Interviewer: What is the target, and where does the binder sit?

Designer: It is the CSON000442 protein of the biting midge Culicoides sonorensis, possibly just one domain. Our three-helix, 66-residue minibinder lies across a mostly helical site that mixes hydrophobic patches with charged residues. None of these binders has been made or tested; their structures and binding effects are predictions.

Interviewer: The target sequence is: MGYDSFKQISMSEESFEQLAGVLRSKCMRVLKIKPEIPLAIADGELDENNRDAKCYVQCIMETLKIMDKKGKITYLKSIQDTYIPDDWKESFGNAYKMCVGVANNAKQSDKCESAYIWWKCYYDNNPDYFFP

The starting binder is: NEEEERIMYEMIPRAFSILKDIQESSDPFEREDYKKIILFILRQLVKKFPGNPIVQRAVAEILSSV

This is the structural model for those sequences.
């Protein structure tokens, strides 16, 4: 497919929910977890004793390149501008930017635990909370 | 403008990073998932920077590789 054909298709329709579905499906398959975990997290429920749920968040973050393979979490405005719908972009971006510092300052070497620290901060500080 | 160019400059390398993930994965389901994600990024690049020649080259290169 060439650029001009791709550009025409790209201008028609695309939704964040389609991306979220891909992310959810991928991470459930890789981690061999049941859909109850992503569903609970989407409702803002993540049991701090549920390691599968923490690793699901980690998988989402690594897939989107929010967290690298060594567990470093970075803020880049392009991540929010690429993935996040306009209506949610500001509230997501404010929480994302704040919580990168919180998670990195905890100096947690376990990637799933670090992802949880980020997620808890993100949940607590995003009035328009959503998660794949 | 300057801020939008900075965003493009960050998005293009991210698309290539995901292409590398496709190339390194031996799981055909995971490769297909990454392909869908990279296509999402390319669509955002095209929407945000219509007609930009740097974006055109990056999109064409990635489409030929996936």
């Amino acid at each position: 497919m060439g650029y001009d054909s791709f550009k025409q298709i790209s201008m028609s329709e695309e939704s964040f929910e389609q991306l979220a579905g891909v992310l959810r499906s991928k991470c459930m398959r890789v981690l061999k977890i049941k859909p109850e975990i992503p569903l609970a997290i989407a409702d803002g429920e993540l049991d701090e004793n549920n390691r599968d749920a923490k690793c699901y968040v980690q998988c989402i973050m690594e897939t989107l390149k929010i967290m690298d393979k060594k567990g470093k979490i970075t803020y880049l405005k392009s991540i929010q501008d690429t993935y996040i719908p306009d209506d949610w972009k500001e509230s997501f971006g404010n929480a994302y930017k704040m919580c990168v510092g919180v998670a990195n300052n905890a100096k947690q070497s376990d990637k799933c635990e670090s992802a949880y620290i980020w997620w808890k901060c993100y949940y607590d500080n995003n009035p328009d909370y959503f998660f794949p | 403008n300057e801020e939008e160019e900075r965003i493009m400059y960050e998005m293009i390398p991210r698309a290539f990073s995901i292409l590398k993930d496709i190339q390194e994965s031996s799981d055909p389901f995971e490769r297909e998932d990454y392909k869908k994600i990279i296509l999402f990024i390319l669509r955002q690049l095209v929407k945000k920077f219509p007609g930009n020649p740097i974006v055109q080259r990056a999109v064409a290169e990635i489409l030929s590789s996936v």

After the binder replacement L42I, does it bind more or less avidly?

Designer: Apparently neither; predicted binding looks unchanged. Either isomer reaches the target's F6 from helix 2. We carry forward only improvements, so the start remains the best design so far.

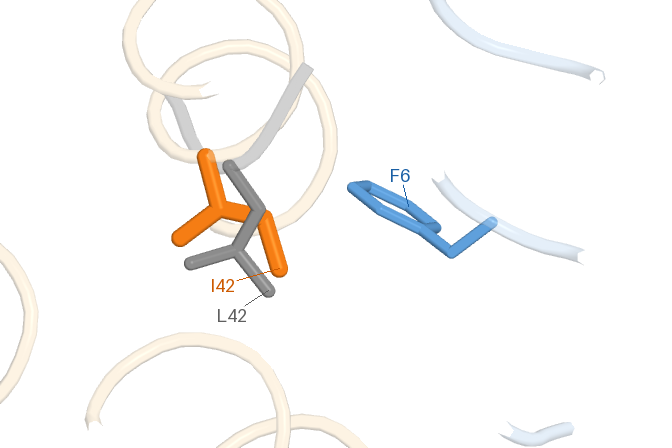
L42I beside target F6, with the old side chain gray, the new one orange and target residues blue. These views use one predicted model apiece and draw its polar contacts as dashes; the discussion ignores those that don't recur across predictions.

Interviewer: Does V59A leave binding unchanged?

Designer: Yes, essentially, in the prediction. Valine on helix 3 touches the target's Y3 and F6, while the shorter alanine holds neither. Those contacts seem dispensable here.

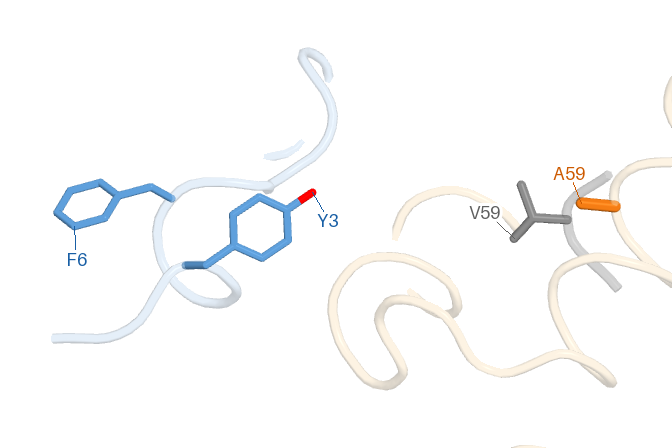
V59A with target Y3 and F6.

Interviewer: If E10K were made, would binding suffer?

Designer: Yes, it is predicted to suffer. Glutamate on helix 1 hydrogen-bonds to the target's S78; lysine still touches that serine but loses the bond. A hydrogen-bond acceptor probably suits this spot, so E10 stays.

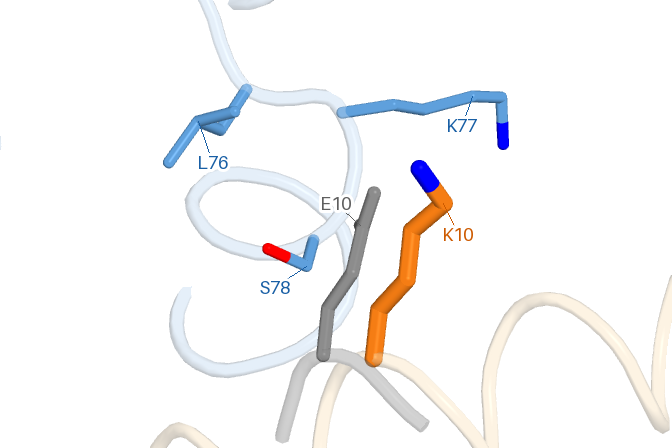
E10K with target L76, K77 and S78.

Interviewer: Does the design with I22Y and S26D outperform the best design so far?

Designer: Yes, its computed binding is better, and both replacements are kept. Neither position 22 on helix 1 nor position 26 in a loop steadily contacts the target, before or after. Elsewhere, binder E10 gains contact with target L76, and binder M11 with target S78 and I79. Helix 1 may settle differently, but neither replacement can be credited alone.

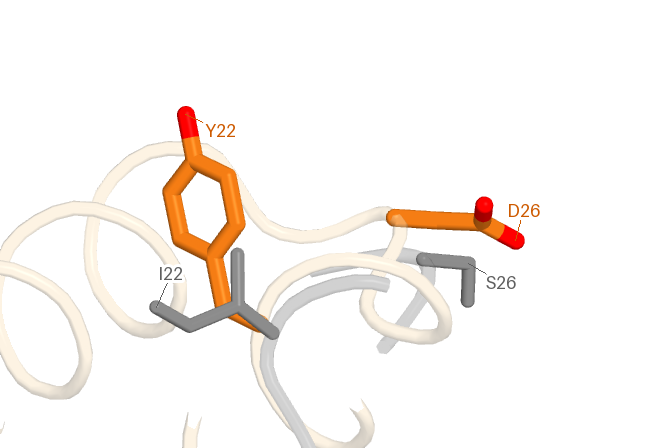
I22Y and S26D, with no target residue near enough to draw.

Interviewer: I need a binder at least as good as that one. Does L63V clear the bar?

Designer: Yes, it is predicted to match it. The smaller valine on helix 3 still meets the target's F6, which may be enough. We keep leucine.

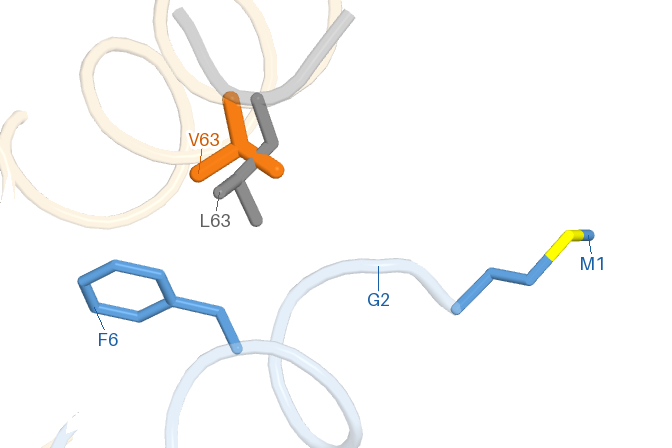
L63V with target M1, G2 and F6.

Interviewer: Relative to the best design so far, would R43A be expected to raise or lower binding?

Designer: Neither; I expect little change. Arginine on helix 2 rests against the target's F6 and S10, which alanine only grazes. The long side chain apparently adds little overall.

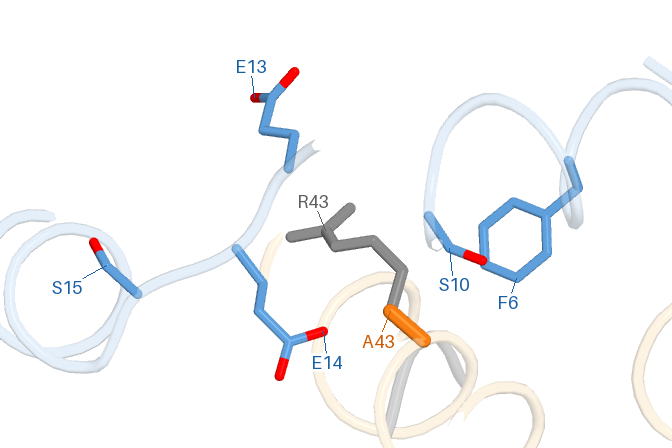
R43A with target F6, S10 and E14.

Interviewer: After Q44E, does the binder hold on more or less avidly?

Designer: Neither, it seems from the prediction. Both side chains lie against the target's T82 from helix 2. They are similar in shape, and the added charge forms no salt bridge.

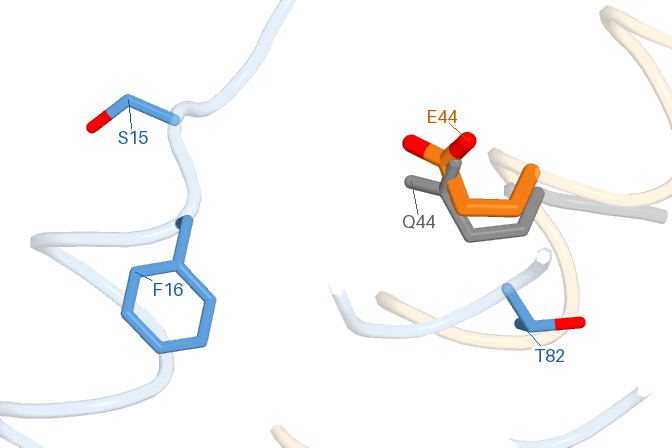
Q44E with target S15, F16 and T82.

Interviewer: Do R14W and D21E together leave binding unchanged?

Designer: No, predicted binding goes down. On helix 1, tryptophan keeps arginine's contacts with target K65 and I79, adds S78 and hydrogen-bonds to the L64 backbone. Glutamate preserves aspartate's salt bridge to target K65 and adds one to K69. However, binder M11, D33 and I37 lose touch with target I79, V22 and L23, respectively. The larger pair may disturb the wider fit, though I cannot blame either alone.

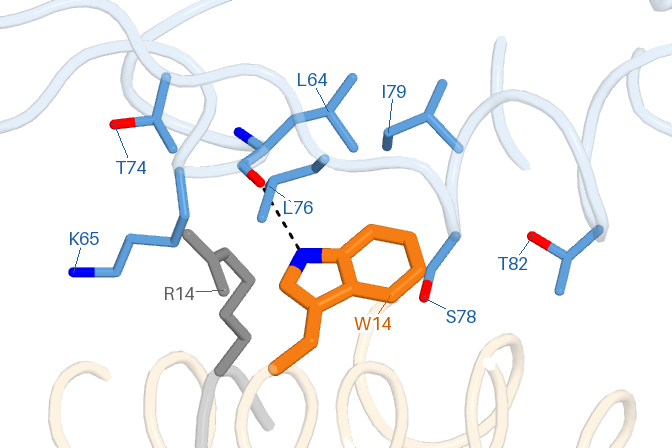
R14W with target L64, K65, S78 and I79.

Interviewer: Would binding suffer with D33N?

Designer: No, it is predicted to hold steady. Neutral asparagine on helix 2 gives up the salt bridge to target R29 but stays against V22 and K26, suggesting the bridge is not essential.

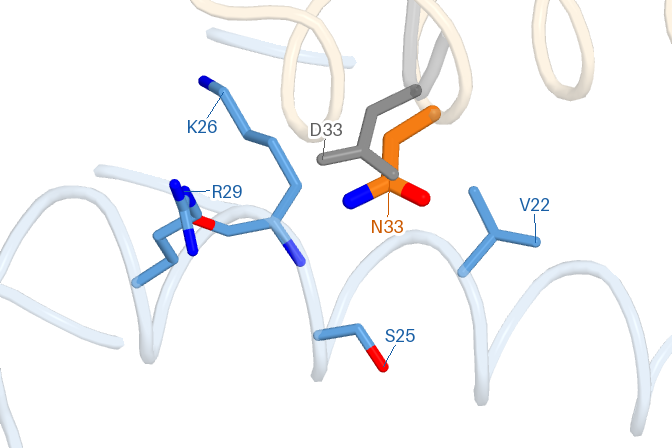
D33N with target V22, S25, K26 and R29.

Interviewer: Does S17D outperform the best design so far?

Designer: No, they perform alike as modelled. Serine on helix 1 hydrogen-bonds to the target's K65. Aspartate merely touches that lysine, forming no salt bridge despite its opposite charge.

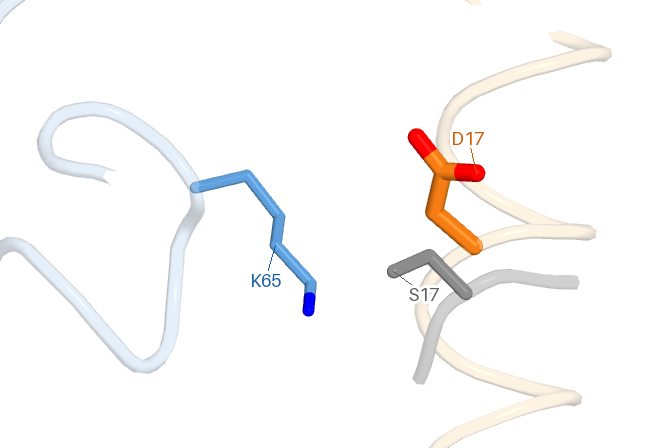
S17D with target K65.

Interviewer: Is the design with F29E and L63K at least as good as the best design so far?

Designer: Yes, it matches it in predicted binding. On helix 2, glutamate keeps phenylalanine's contact with target R29 and adds a salt bridge. Lysine at 63 lets go of target F6, as do binder L39, L42 and R43. A gain may offset a loss, or both may matter little.

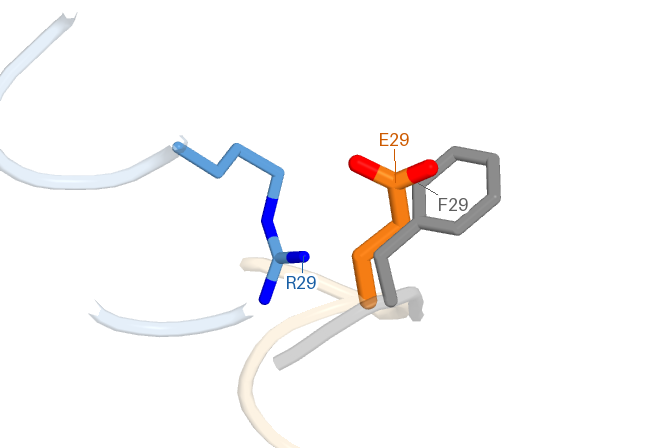
F29E with target R29.

Interviewer: Would you expect E30W to raise or lower binding?

Designer: Lower it, going by the prediction. Glutamate on helix 2 only brushes the target's K26, R29 and V30, whereas tryptophan settles against V30. That hydrophobic contact may not repay putting a bulky ring in place of an acid near positive residues. E30 stays.

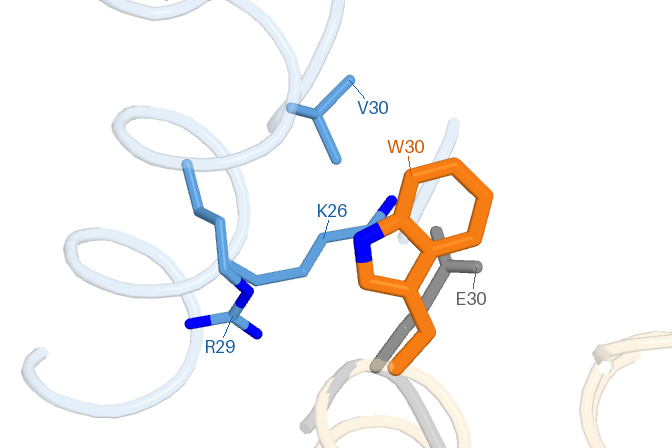
E30W with target K26, R29 and V30.

Interviewer: After M11L, does the binder bind more or less avidly?

Designer: More avidly, the prediction suggests, so we carry it forward. Methionine on helix 1 touches the target's S78, I79, T82 and Y83; leucine keeps S78 and Y83. Meanwhile, binder E10 gains hydrogen bonds to the backbone of target K77 and S78. The shorter, branched side chain may let its neighbor sit better.

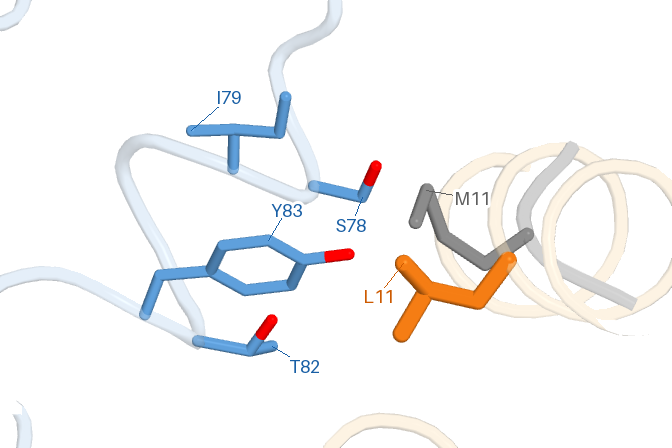
M11L with target S78, I79, T82 and Y83.

Interviewer: Does adding R14I leave binding unchanged?

Designer: No, computed binding goes up, making this the best design so far. Like arginine, isoleucine meets the target's K65 and L76. It plausibly suits their hydrocarbon portions while removing a positive charge beside the lysine. Binder I41 also regains contact with target Y83, and the backbone of binder G51 hydrogen-bonds to target Y3.

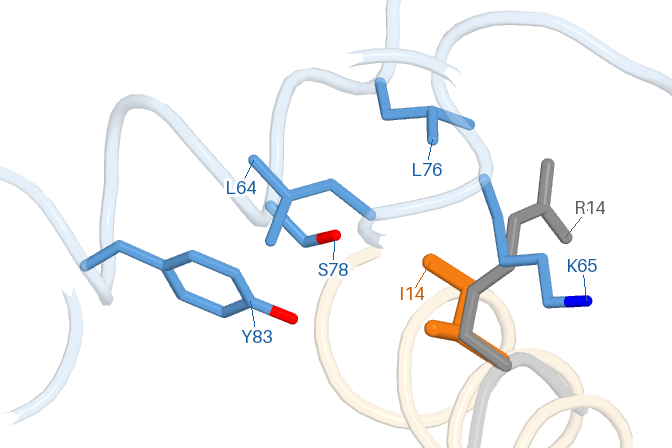
R14I with target L64, K65 and L76.

Interviewer: If K47R were made, would binding suffer?

Designer: No, it is expected to hold steady. Both long, positive side chains reach the target's S10 from helix 2, so the interface hardly changes.

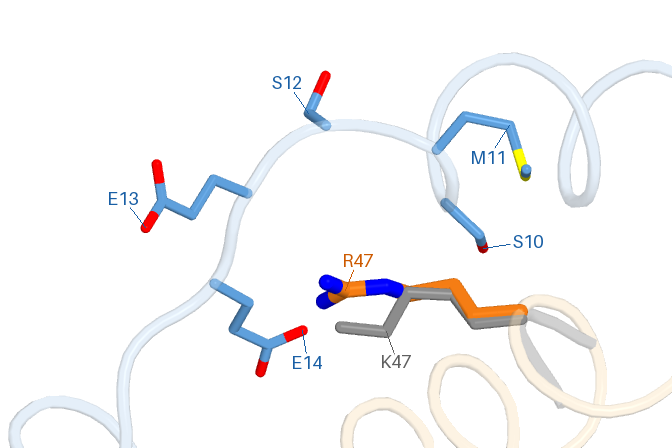
K47R with target S10 through E14.

Interviewer: Does pairing E30D with K47R outperform the best design so far?

Designer: No, their predicted binding is alike. Aspartate makes a salt bridge to target R29, which glutamate only skims. Arginine hydrogen-bonds to the backbone of target S10 and S12, where lysine simply touches S10. The contacts don't explain why this brings no gain.

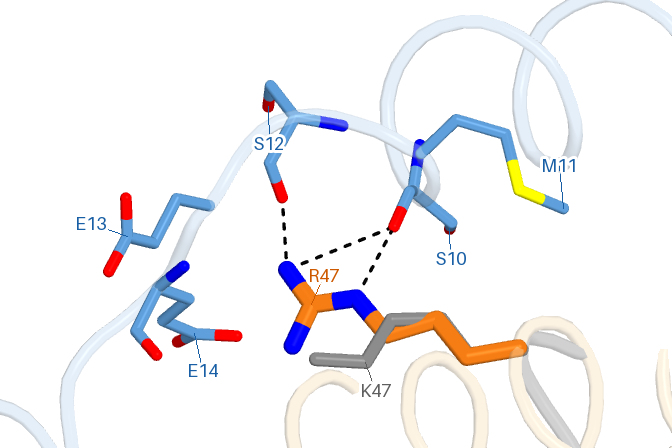
K47R, from the pairing with E30D, with target S10 through E14.

Interviewer: I need to at least equal the best design so far. Does F29Q manage that?

Designer: Yes, it is a match in the modelling. Glutamine still lies along the target's R29, although the hydrogen bond from the binder's backbone there disappears. An aromatic ring seems optional.

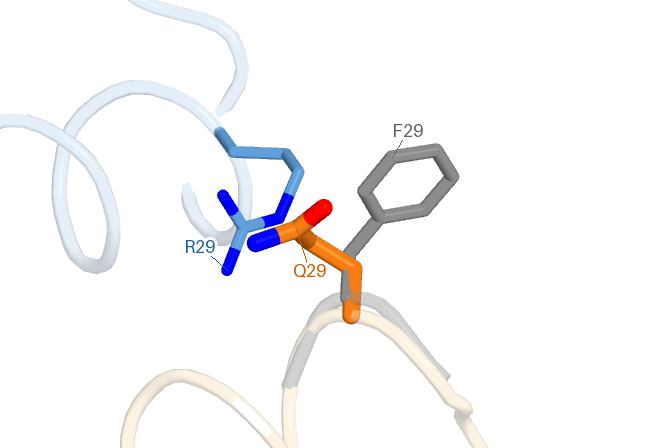
F29Q with target R29.

Interviewer: Would F29Q and K47R together be expected to raise or lower binding?

Designer: Neither; predicted binding stays about level. Glutamine again touches target R29 without the backbone hydrogen bond. Arginine keeps the contact with target S10 and adds hydrogen bonds to the S10 and S12 backbone, plus a salt bridge to E14. Such polar contacts may only repay the cost of displacing water.

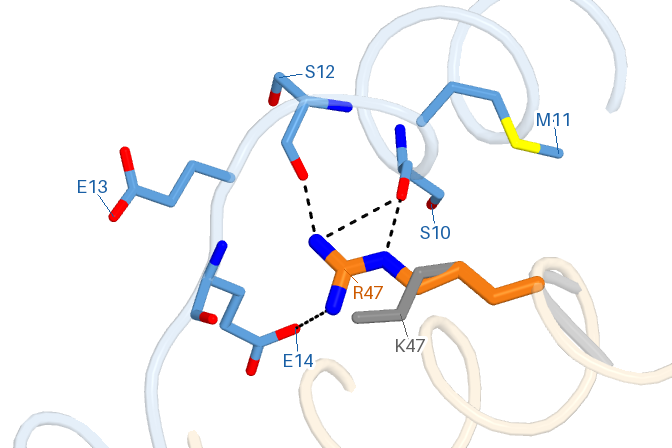
K47R, from the pairing with F29Q, with target S10 through E14.

Interviewer: Which design is best overall?

Designer: The one carrying M11L, R14I, I22Y and S26D. It is predicted to bind far better than the start, and its interface is modelled with confidence.

Its sequence is: NEEEERIMYELIPIAFSILKDYQESDDPFEREDYKKIILFILRQLVKKFPGNPIVQRAVAEILSSV

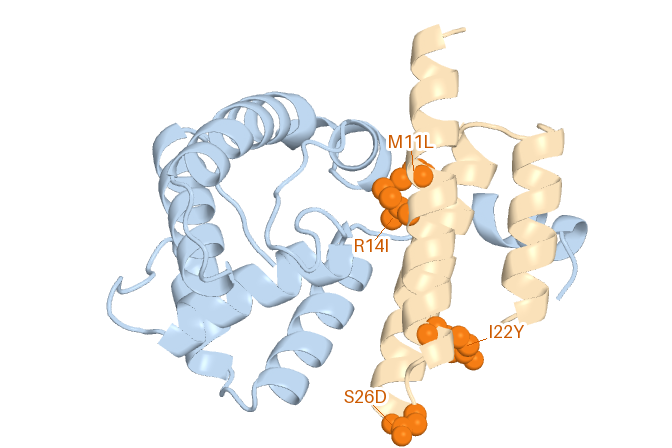
The final complex, with the target pale blue, the binder pale orange and side chains that differ from the start as orange spheres.

Interviewer: What does this target want from a binder?

Designer: On helix 1, the predictions favor glutamate at 10 to hydrogen-bond with target K77 and S78, and branched hydrophobic residues nearby: leucine at 11 against target Y83, and isoleucine at 14 against target K65 and L76. They also favor binder Y22 and D26 as a pair, away from direct contact.

Binder I37, F40 and I41 cover the target's L19, V22, L23 and Y83, while hydrophobic residues from helices 2 and 3 surround target F6. The first group is never varied here, so its importance is inferred; the second tolerates some trimming. Added polar contacts at binder positions 29, 30 and 47 bring no clear predicted benefit.

The predictions argue against lysine at 10, tryptophan at 30, and tryptophan at 14 combined with glutamate at 21.